User: The target is the Secretion system C-terminal sorting domain-containing protein from the FCB group.

Target sequence, possibly one domain: MPVNYPVIQAYPNPFNPTTVISFELPVSSLVNLAVYDVSGRLISTVVNGWRDAGVHEVTFDGSGLVSGIYIYQLDIGSHSASGKMVLMK

Starting antibody Fv, with heavy (H:) and light (L:) chains each numbered sequentially: VH: QVQLQESGPGLVAPSQSLSITCTVSGFSVTVGIVNWVRQPPGKGLEWLGMIVGTERTFYNSALKSRLSISKDNSKSQVFLKMNSLHTDDTARYYCARMIFNSLRYWGQGTTLTVSS VL: DIVLTQSPASLSASVGETVTITCRASGNNDSDLAWYQQKQGKSPQLLVYSTDNLADGVPSRFSGSGSGTQYSLKINSLQPEDFGSYYCQHDDNGRLTFGGGTKLEIK

Folding the sequences together gives this model.
């Protein structure tokens, strides 16, 4: 199991209206990265598919969203990781 | 494999402008975060600024009025422009790729001398 | 603005000794501090990120620690290749700051 290894981050955070969600895979994996609002509604599936080992960066555009807390969740099968990001328009 | 390489004019007269190019490979500048850092001879590291995502830039507040960072995604290049040069701007200039709040990959740097 | 005060400014030590370099932040860093090594004539290289995570390829004799405003880099069993300059760094949400540096010289 990876230890003390950042798995996923949104930067900048807070953001307006765009941020970059970054994650690092120790091995090539099937990836699902999704963003939810605080009620648990799916806002966007940002990544769905196979990704090679290494660092991955994807833009998240909150232009059509209201200010508030959003949750990003990474699932790579053997592990999941999540975080909160704050849209401040 | 991530690589960054700076290229610049080497020698520039005071009051002129600096333009340095960072050419990268091994990651996409469309989303990747690139920082500029300089180091005057015999002195420490000084952060200049960064470019994040598609449009957002951040600058060292003391230098902000003279700095501009931009990029050309199709050429995998990031540009640093600095106006109104002084001899105190003599330094080695680096570009570096930021991952998780730290500068994980650095170019080898290019030296700028500001002298009449 | 966060100011990073690094100490000592210079340090002489023998091979095999253990040394500690400190970095004090003027405000709370929330455990977001990095350390770099720079050898003479070379680019800086990342040693530690997020206070205590070693970068890839960094020997385990290096360790980072700290919280709040007080942070340290420790080098156990100093090797000849460890001499050079060391810098701490914080990212205050889009504003990076470096410490003033510590020059480590071998006796």
């Amino acid at each position: 199991m990876p230890v003390n290894y950042p798995v996923i981050q949104a930067y900048p955070n807070p953001f307006n209206p765009t941020t970059v969600i970054s994650f690092e895979l120790p091995v090539s994996s099937l990836v699902n990265l999704a963003v939810y609002d605080v009620s648990g509604r799916l806002i966007s599936t940002v990544v769905n598919g196979w990704r090679d080992a290494g660092v991955h960066e994807v833009t998240f555009d909150g232009s059509g969203l209201v200010s508030g807390i959003y949750i990003y969740q990474l699932d790579i099968g053997s592990h999941s990781a999540s975080g909160k990001m704050v849209l401040m328009k | 494999q991530v690589q960054l390489q700076e290229s610049g004019p080497g020698l520039v007269a005071p009051s002129q402008s600096l333009s340095i190019t960072c050419t990268v490979s091994g990651f996409s500048v469309t989303v990747g975060i690139v920082n500029w850092v300089r180091q005057p001879p015999g002195k420490g590291l000084e952060w200049l600024g960064m470019i994040v995502g598609t449009e957002r830039t951040f600058y060292n507040s003391a230098l902000k009025s003279r700095l501009s960072i931009s990029k050309d995604n199709s050429k995998s290049q990031v540009f640093l422009k600095m106006n109104s040069l002084h001899t105190d701007d003599t330094a080695r200039y680096y570009c570096a790729r930021m991952i998780f709040n730290s500068l994980r990959y650095w170019g080898q740097g290019t030296t700028l001398t500001v002298s009449s | 603005d966060i100011v990073l005060t690094q100490s000592p400014a210079s340090l002489s030590a023998s091979v095999g000794e253990t040394v500690t370099i400190t970095c004090r932040a003027s405000g709370n860093n929330d455990s977001d501090l990095a350390w770099y090594q720079q050898k003479q004539g070379k680019s800086p290289q990342l040693l530690v990120y997020s206070t205590d995570n070693l970068a890839d390829g960094v020997p385990s004799r290096f360790s980072g620690s700290g919280s709040g405003t007080q942070y340290s880099l420790k080098i156990n069993s100093l090797q000849p290749e460890d001499f050079g300059s060391y810098y701490c760094q914080h990212d205050d949400n889009g504003r990076l700051t470096f410490g003033g540096g510590t020059k480590l010289e071998i006796k």

Model: Every structure and binding outcome here is a prediction, and nothing is measured.

User: Say whether these swaps together raise binding: H: glycine 32 to tyrosine, H: glycine 53 to leucine, H: arginine 56 to glutamate and H: phenylalanine 100 to serine.

Model: They don't; predicted binding falls sharply, so the starting design remains the parent. No reliable complex emerges. Serine cannot fill the space where H:Phe100 lies against target Ile8, Gln9 and Ser22 through Glu24, a plausible cause, though the other swaps may contribute.

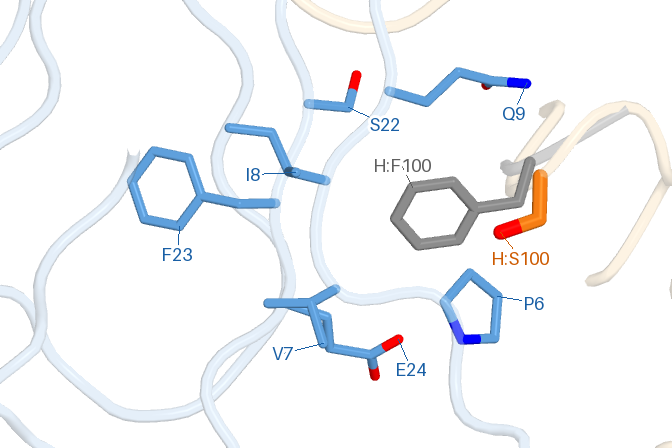
H: phenylalanine 100 to serine, overlaid on the parent's pose near target Ile8, Gln9 and Phe23, with the old side chain gray, the new orange and the target blue. Here and below, any dashes link polar atoms that lie close in one sampled model; some don't hold up in repeat predictions, and the text doesn't count them.

User: How would you describe the impact of H: asparagine 101 to phenylalanine with H: arginine 104 to lysine?

Model: Strongly negative, the predictions suggest. In the parent, H:Asn101 hydrogen-bonds to target Gln9 and H:Arg104 forms a salt bridge with target Glu24. The variant cannot be placed with confidence, perhaps because the ring is too bulky or the shorter lysine reaches poorly.

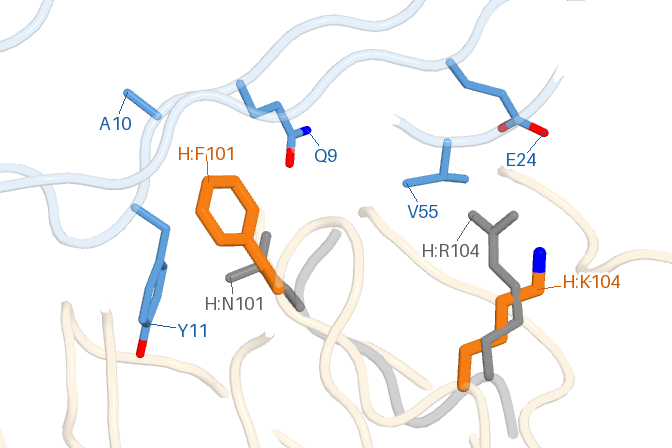
H: asparagine 101 to phenylalanine and H: arginine 104 to lysine, near target Gln9, Tyr11 and Glu24.

User: Is H: phenylalanine 100 to leucine with L: tyrosine 49 to leucine likely to strengthen binding?

Model: No, it is predicted to weaken it greatly, leaving the docking uncertain. The framework residue L:Tyr49 only grazes target Tyr5, so losing the broad aromatic face of H:Phe100 seems the likelier cause.

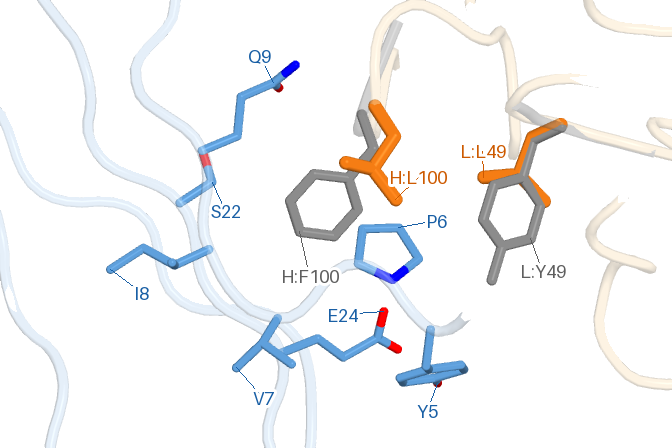
Leucine swaps at H:Phe100 and L:Tyr49, overlaid on the parent's pose near target Tyr5, Gln9 and Glu24.

User: Say whether H: glycine 32 to arginine with H: isoleucine 33 to phenylalanine raises binding.

Model: It doesn't; it lowers predicted binding. H:Gly32 only brushes target Glu57, whereas H:Arg32 hydrogen-bonds to Ser22 and meets Val55. H:Phe33 keeps isoleucine's contact with target Tyr11 and adds Gln9. However, the antibody docks differently, suggesting that the larger pair fits the original arrangement poorly.

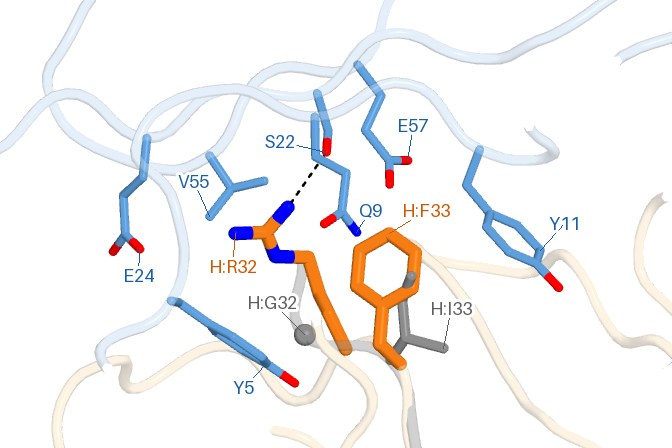
H: glycine 32 to arginine and H: isoleucine 33 to phenylalanine near target Tyr11, Ser22 and Val55, with the parent overlaid on the new pose.

User: What is the impact of H: valine 52 to tyrosine with L: aspartate 91 to tyrosine?

Model: Very negative in the prediction, with no dependable placement. Both original residues sit against target Tyr11, and L:Asp91 also hydrogen-bonds to it. The added rings may crowd the space that receives this tyrosine.

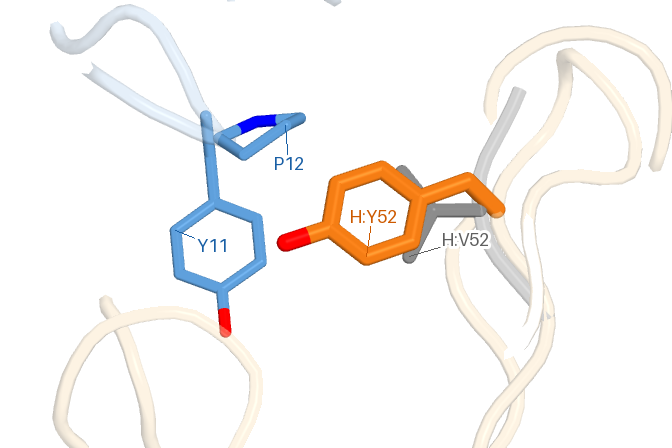
H: valine 52 to tyrosine, overlaid on the parent's pose near target Tyr11 and Pro12.

User: Is H: valine 31 to aspartate with H: valine 52 to isoleucine likely to strengthen binding?

Model: Yes, the predicted gain is large, and this becomes the parent. In CDR-H1, H:Asp31 keeps valine's contact with target Glu57 and adds hydrogen bonds to the backbone and side chain of Thr59. In CDR-H2, the slightly longer H:Ile52 reaches target Pro12 as well as Tyr11. Polar anchoring and fuller packing could both contribute.

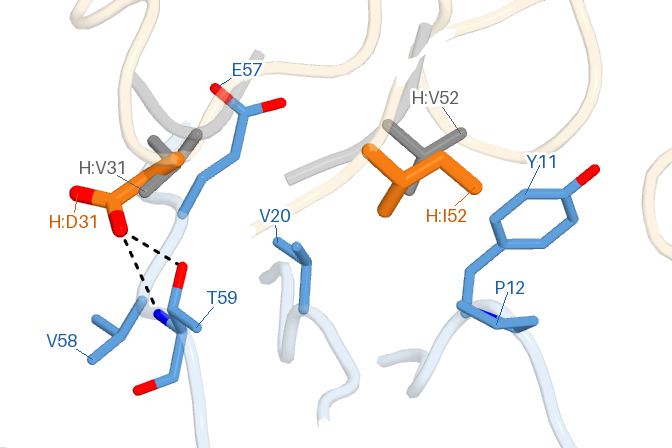
H: valine 31 to aspartate and H: valine 52 to isoleucine, near target Tyr11, Pro12, Glu57 and Thr59.

User: Say whether H: glycine 32 to valine with L: aspartate 91 to tyrosine raises binding.

Model: It doesn't; expected binding drops steeply, with no convincing complex. Tyrosine again replaces L:Asp91, the CDR-L3 hydrogen-bond partner of target Tyr11. That recurrence makes the swap suspect, although it is not tested alone.

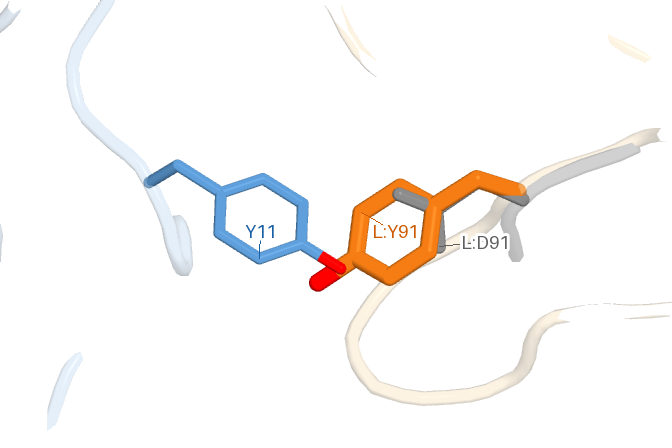
L: aspartate 91 to tyrosine, overlaid on the parent's pose beside target Tyr11.

User: How would you describe the impact of H: arginine 56 to glutamine with H: methionine 98 to leucine?

Model: Positive, as modelled, and both swaps carry forward. H:Gln56 stays peripheral like the arginine, skimming target Pro12 and Asn16. H:Leu98 rests against target Tyr11 as methionine does, while L:Asn93 gains contact with target Asn13. A subtly better fit is possible, but the contacts don't single out either swap.

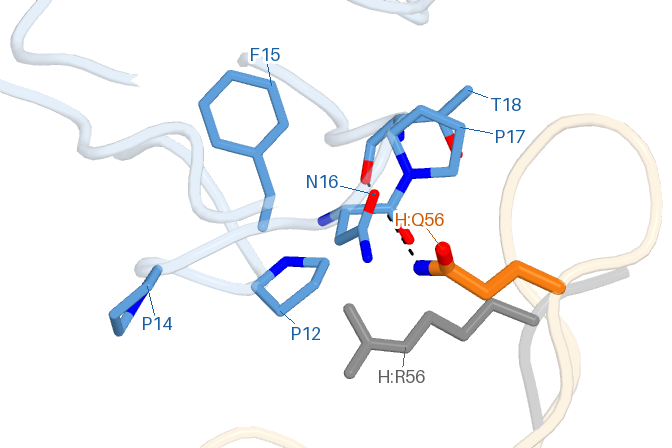
H: arginine 56 to glutamine, near target Pro12, Asn16 and Thr18.

User: Is H: glycine 32 to serine with L: aspartate 52 to serine likely to strengthen binding?

Model: No, it is predicted to be neutral, and the parent stays. H:Ser32, like glycine, only brushes target Glu57. Neither L:Asp52 nor L:Ser52 engages the target consistently.

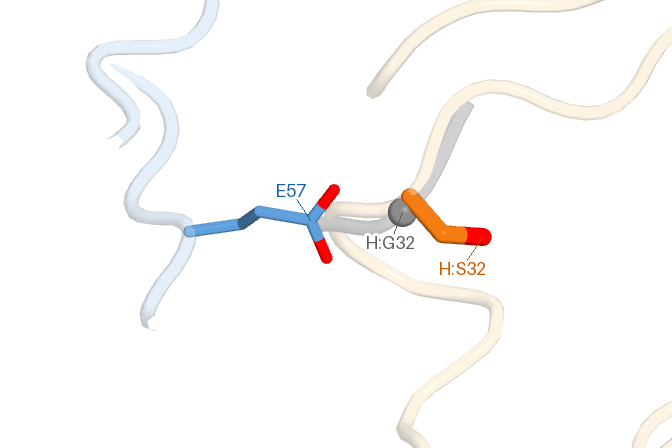
H: glycine 32 to serine, beside target Glu57.

User: Say whether H: glycine 53 to leucine with H: phenylalanine 100 to leucine raises binding.

Model: It doesn't; computed binding is much weaker. H:Leu53 meets target Thr18 through Val20, where glycine makes little contact, but H:Leu100 loses the ring's contacts with target Phe23 and Glu24. The antibody shifts, loosening H:Asp31 and H:Ile52. Although L:Tyr49 gains a hydrogen bond to target Glu24, L:Asp56 approaches that same acid and may repel it.

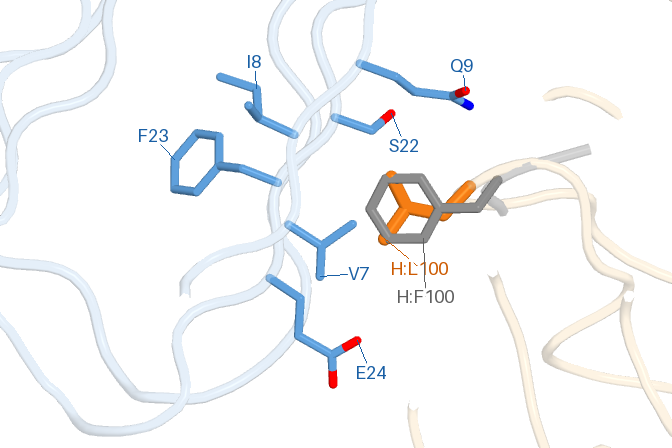
H: phenylalanine 100 to leucine, near target Val7, Gln9, Phe23 and Glu24.

User: What impact does H: phenylalanine 58 to methionine with H: phenylalanine 100 to histidine have?

Model: A negative one, by prediction. H:Met58 loses phenylalanine's contact with target Pro12, and H:His100 trades broad packing for a hydrogen bond to target Gln9. H:Gln56 gains target Thr18, but H:Ile52 leaves Tyr11. The new contacts apparently cannot replace the lost hydrophobic ones.

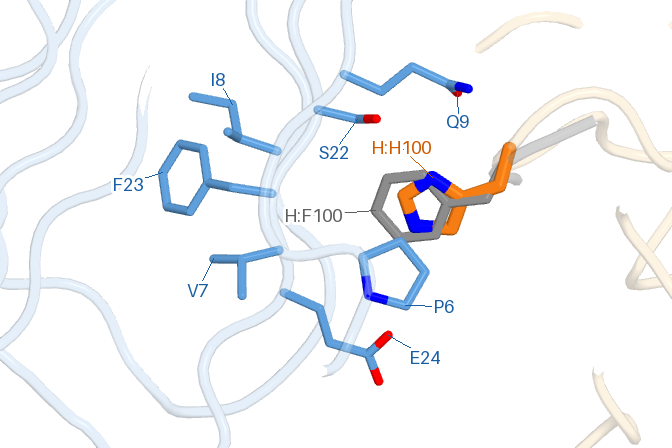
H: phenylalanine 100 to histidine, near target Gln9, Ser22 and Phe23.

User: Is H: aspartate 31 to histidine with H: glycine 53 to glutamine likely to strengthen binding?

Model: No, a large loss is expected. H:His31 lacks aspartate's hydrogen bonds to target Thr59. H:Gln53 presses against target Val20 while H:Ile52 loses Tyr11, so added bulk there may displace the neighboring residue.

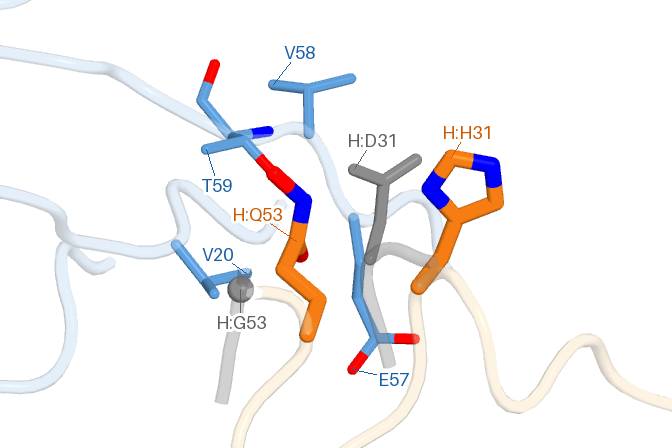
H: aspartate 31 to histidine and H: glycine 53 to glutamine, near target Val20, Glu57 and Thr59.

User: Say whether H: aspartate 31 to serine with H: phenylalanine 100 to valine raises binding.

Model: It doesn't; modelled binding falls a long way. H:Ser31 bonds to the backbone of target Glu57 instead of Thr59, and H:Val100 merely grazes target Gln9, probably being too short to span the strands. H:Ile52, H:Ile99 and H:Asn101 lose contacts too.

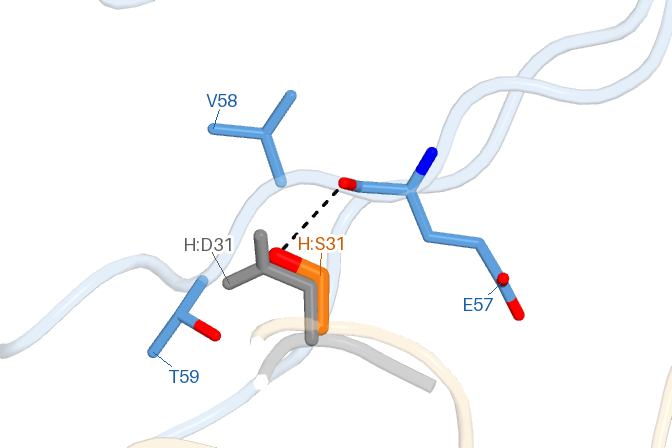
H: aspartate 31 to serine, near target Glu57, Val58 and Thr59.

User: How would you describe the impact of H: glycine 32 to serine with H: asparagine 101 to arginine?

Model: Negligible in the predictions, so neither is kept. H:Ser32 remains marginal. H:Arg101 retains asparagine's contact with target Tyr11 but drops the hydrogen bond to Gln9, suggesting that this bond is dispensable.

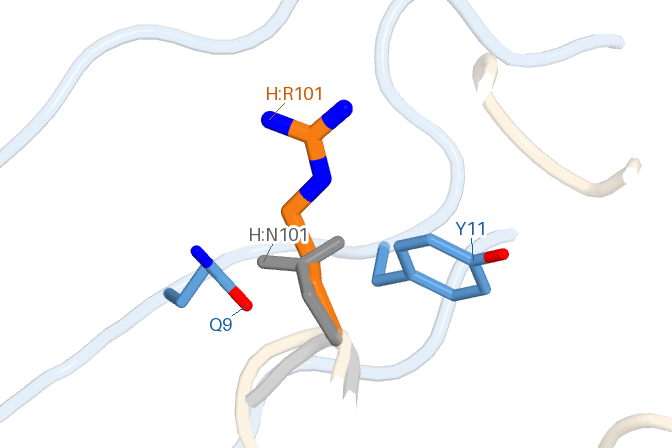
H: asparagine 101 to arginine, near target Gln9 and Tyr11.

User: Is H: threonine 54 to glutamine with H: arginine 97 to lysine likely to strengthen binding?

Model: No, computed binding is about level, and the parent stands. H:Gln54 skims target Thr18 as threonine does. H:Lys97 preserves the salt bridge to target Glu57, so either positive side chain seems to serve.

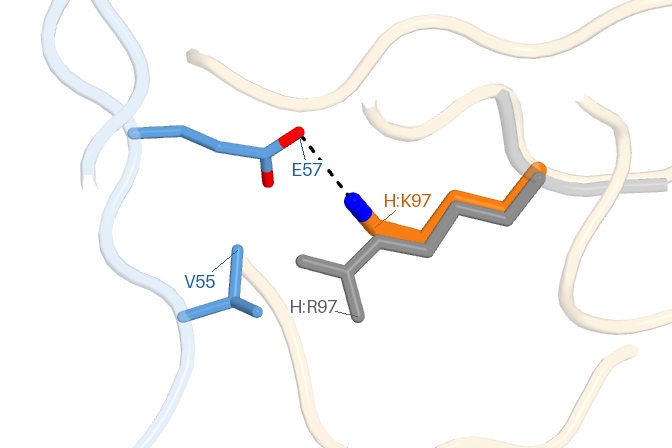
H: arginine 97 to lysine, near target Val55 and Glu57.

User: Say whether H: glutamine 56 to arginine with H: arginine 104 to histidine raises binding.

Model: It doesn't; it greatly lowers predicted binding. H:Arg56 gains a hydrogen bond to the backbone of target Asn16, but the shorter, mostly neutral H:His104 loses the salt bridge to Glu24. H:Phe100 also loses target Glu24, and L:Asn93 loses Asn13. Since earlier parents tolerate H:Arg56, the missing bridge is the likelier main cause.

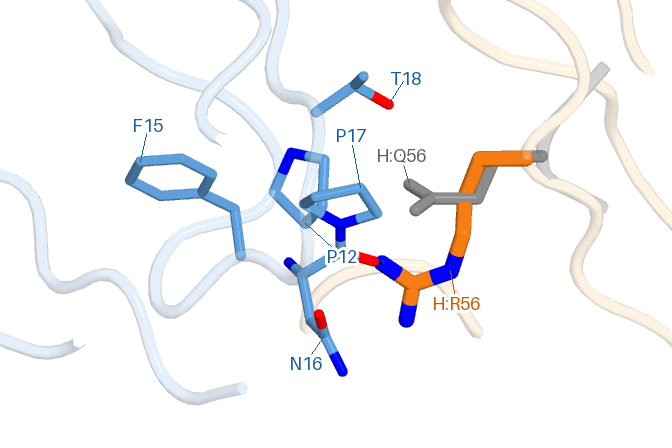
H: glutamine 56 to arginine, near target Pro12, Asn16 and Thr18.

User: What is the impact of H: glycine 53 to phenylalanine with H: arginine 97 to histidine?

Model: Strongly negative, as computed. H:Phe53 covers target Pro12 and Thr18 through Val20, but H:Met50 and H:Ile52 lose Tyr11, and H:Asp31 loses its bond to the Thr59 backbone. H:His97 reduces the salt bridge with target Glu57 to a hydrogen bond, and L:Asp56 nears the like-charged target Glu24. Both crowding and poorer charge pairing may matter.

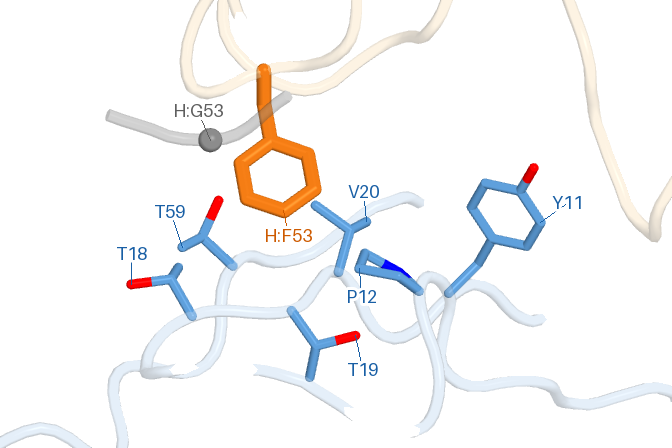
H: glycine 53 to phenylalanine, near target Tyr11, Pro12, Thr18 and Val20.

User: Are H: glycine 32 to serine, H: threonine 54 to arginine, H: glutamate 55 to glycine and L: aspartate 32 to threonine together likely to strengthen binding?

Model: Yes, predicted binding improves, and all are kept. H:Arg54 exchanges threonine's faint contact with target Thr18 for packing against Thr59, although H:Asp31 loses its bond to that residue's backbone. H:Ser32 still only brushes target Glu57, and the other positions make no lasting contact before or after. A more positive binder may suit this acidic face, but no swap can be credited alone.

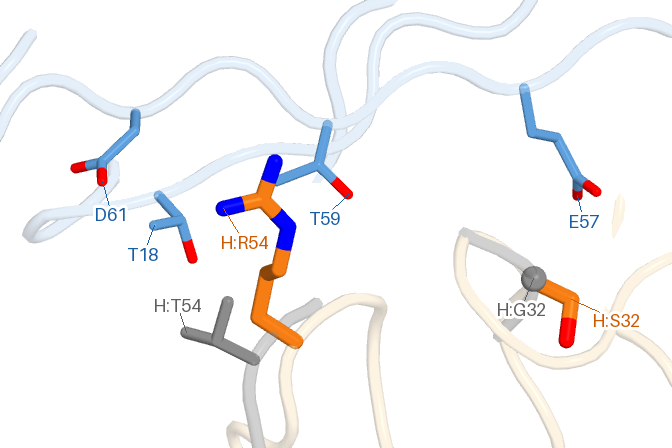
H: threonine 54 to arginine and H: glycine 32 to serine, near target Thr18, Glu57, Thr59 and Asp61.

User: Which design is best overall?

Model: That newest parent, which is predicted to bind far better than the start and has a confidently modelled interface. It carries H:Asp31, H:Ser32, H:Ile52, H:Arg54, H:Gly55, H:Gln56, H:Leu98 and L:Thr32.

Its sequence: VH: QVQLQESGPGLVAPSQSLSITCTVSGFSVTDSIVNWVRQPPGKGLEWLGMIIGRGQTFYNSALKSRLSISKDNSKSQVFLKMNSLHTDDTARYYCARLIFNSLRYWGQGTTLTVSS VL: DIVLTQSPASLSASVGETVTITCRASGNNDSTLAWYQQKQGKSPQLLVYSTDNLADGVPSRFSGSGSGTQYSLKINSLQPEDFGSYYCQHDDNGRLTFGGGTKLEIK

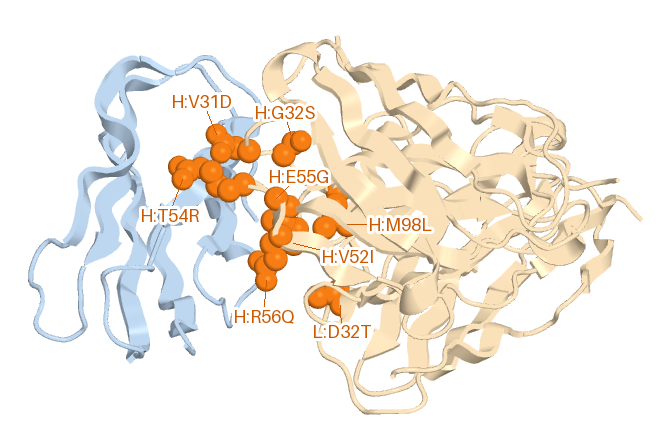
The whole final complex, with the target pale blue, the binder pale orange and side chains that differ from the start as orange spheres.

User: What does this target want from a binder?

Model: The predictions favor enclosing target Tyr11 with medium-sized hydrophobic side chains, H:Ile33, H:Met50, H:Ile52 and H:Leu98, plus hydrogen bonds from L:Asp91 and the L:Gly94 backbone. L:Asn93 bonds to the backbone of the adjoining target loop.

Along the strands, they favor the aromatic H:Phe100 across target Val7 to Gln9 and Ser22 to Glu24, with H:Ile99 against Val55. Target Glu24 and Glu57 call for positive partners: H:Arg104, and H:Arg97 or H:Lys97, respectively. Target Thr59 suits a hydrogen bond from H:Asp31, with H:Arg54 alongside.

Because the swaps come in groups, the cautions are inferences. The predictions argue against shrinking H:Phe100, replacing H:Asp31, putting histidine in either salt bridge, crowding target Tyr11 with new rings, or enlarging H:Gly53, where added contacts repeatedly come with the loss of established ones.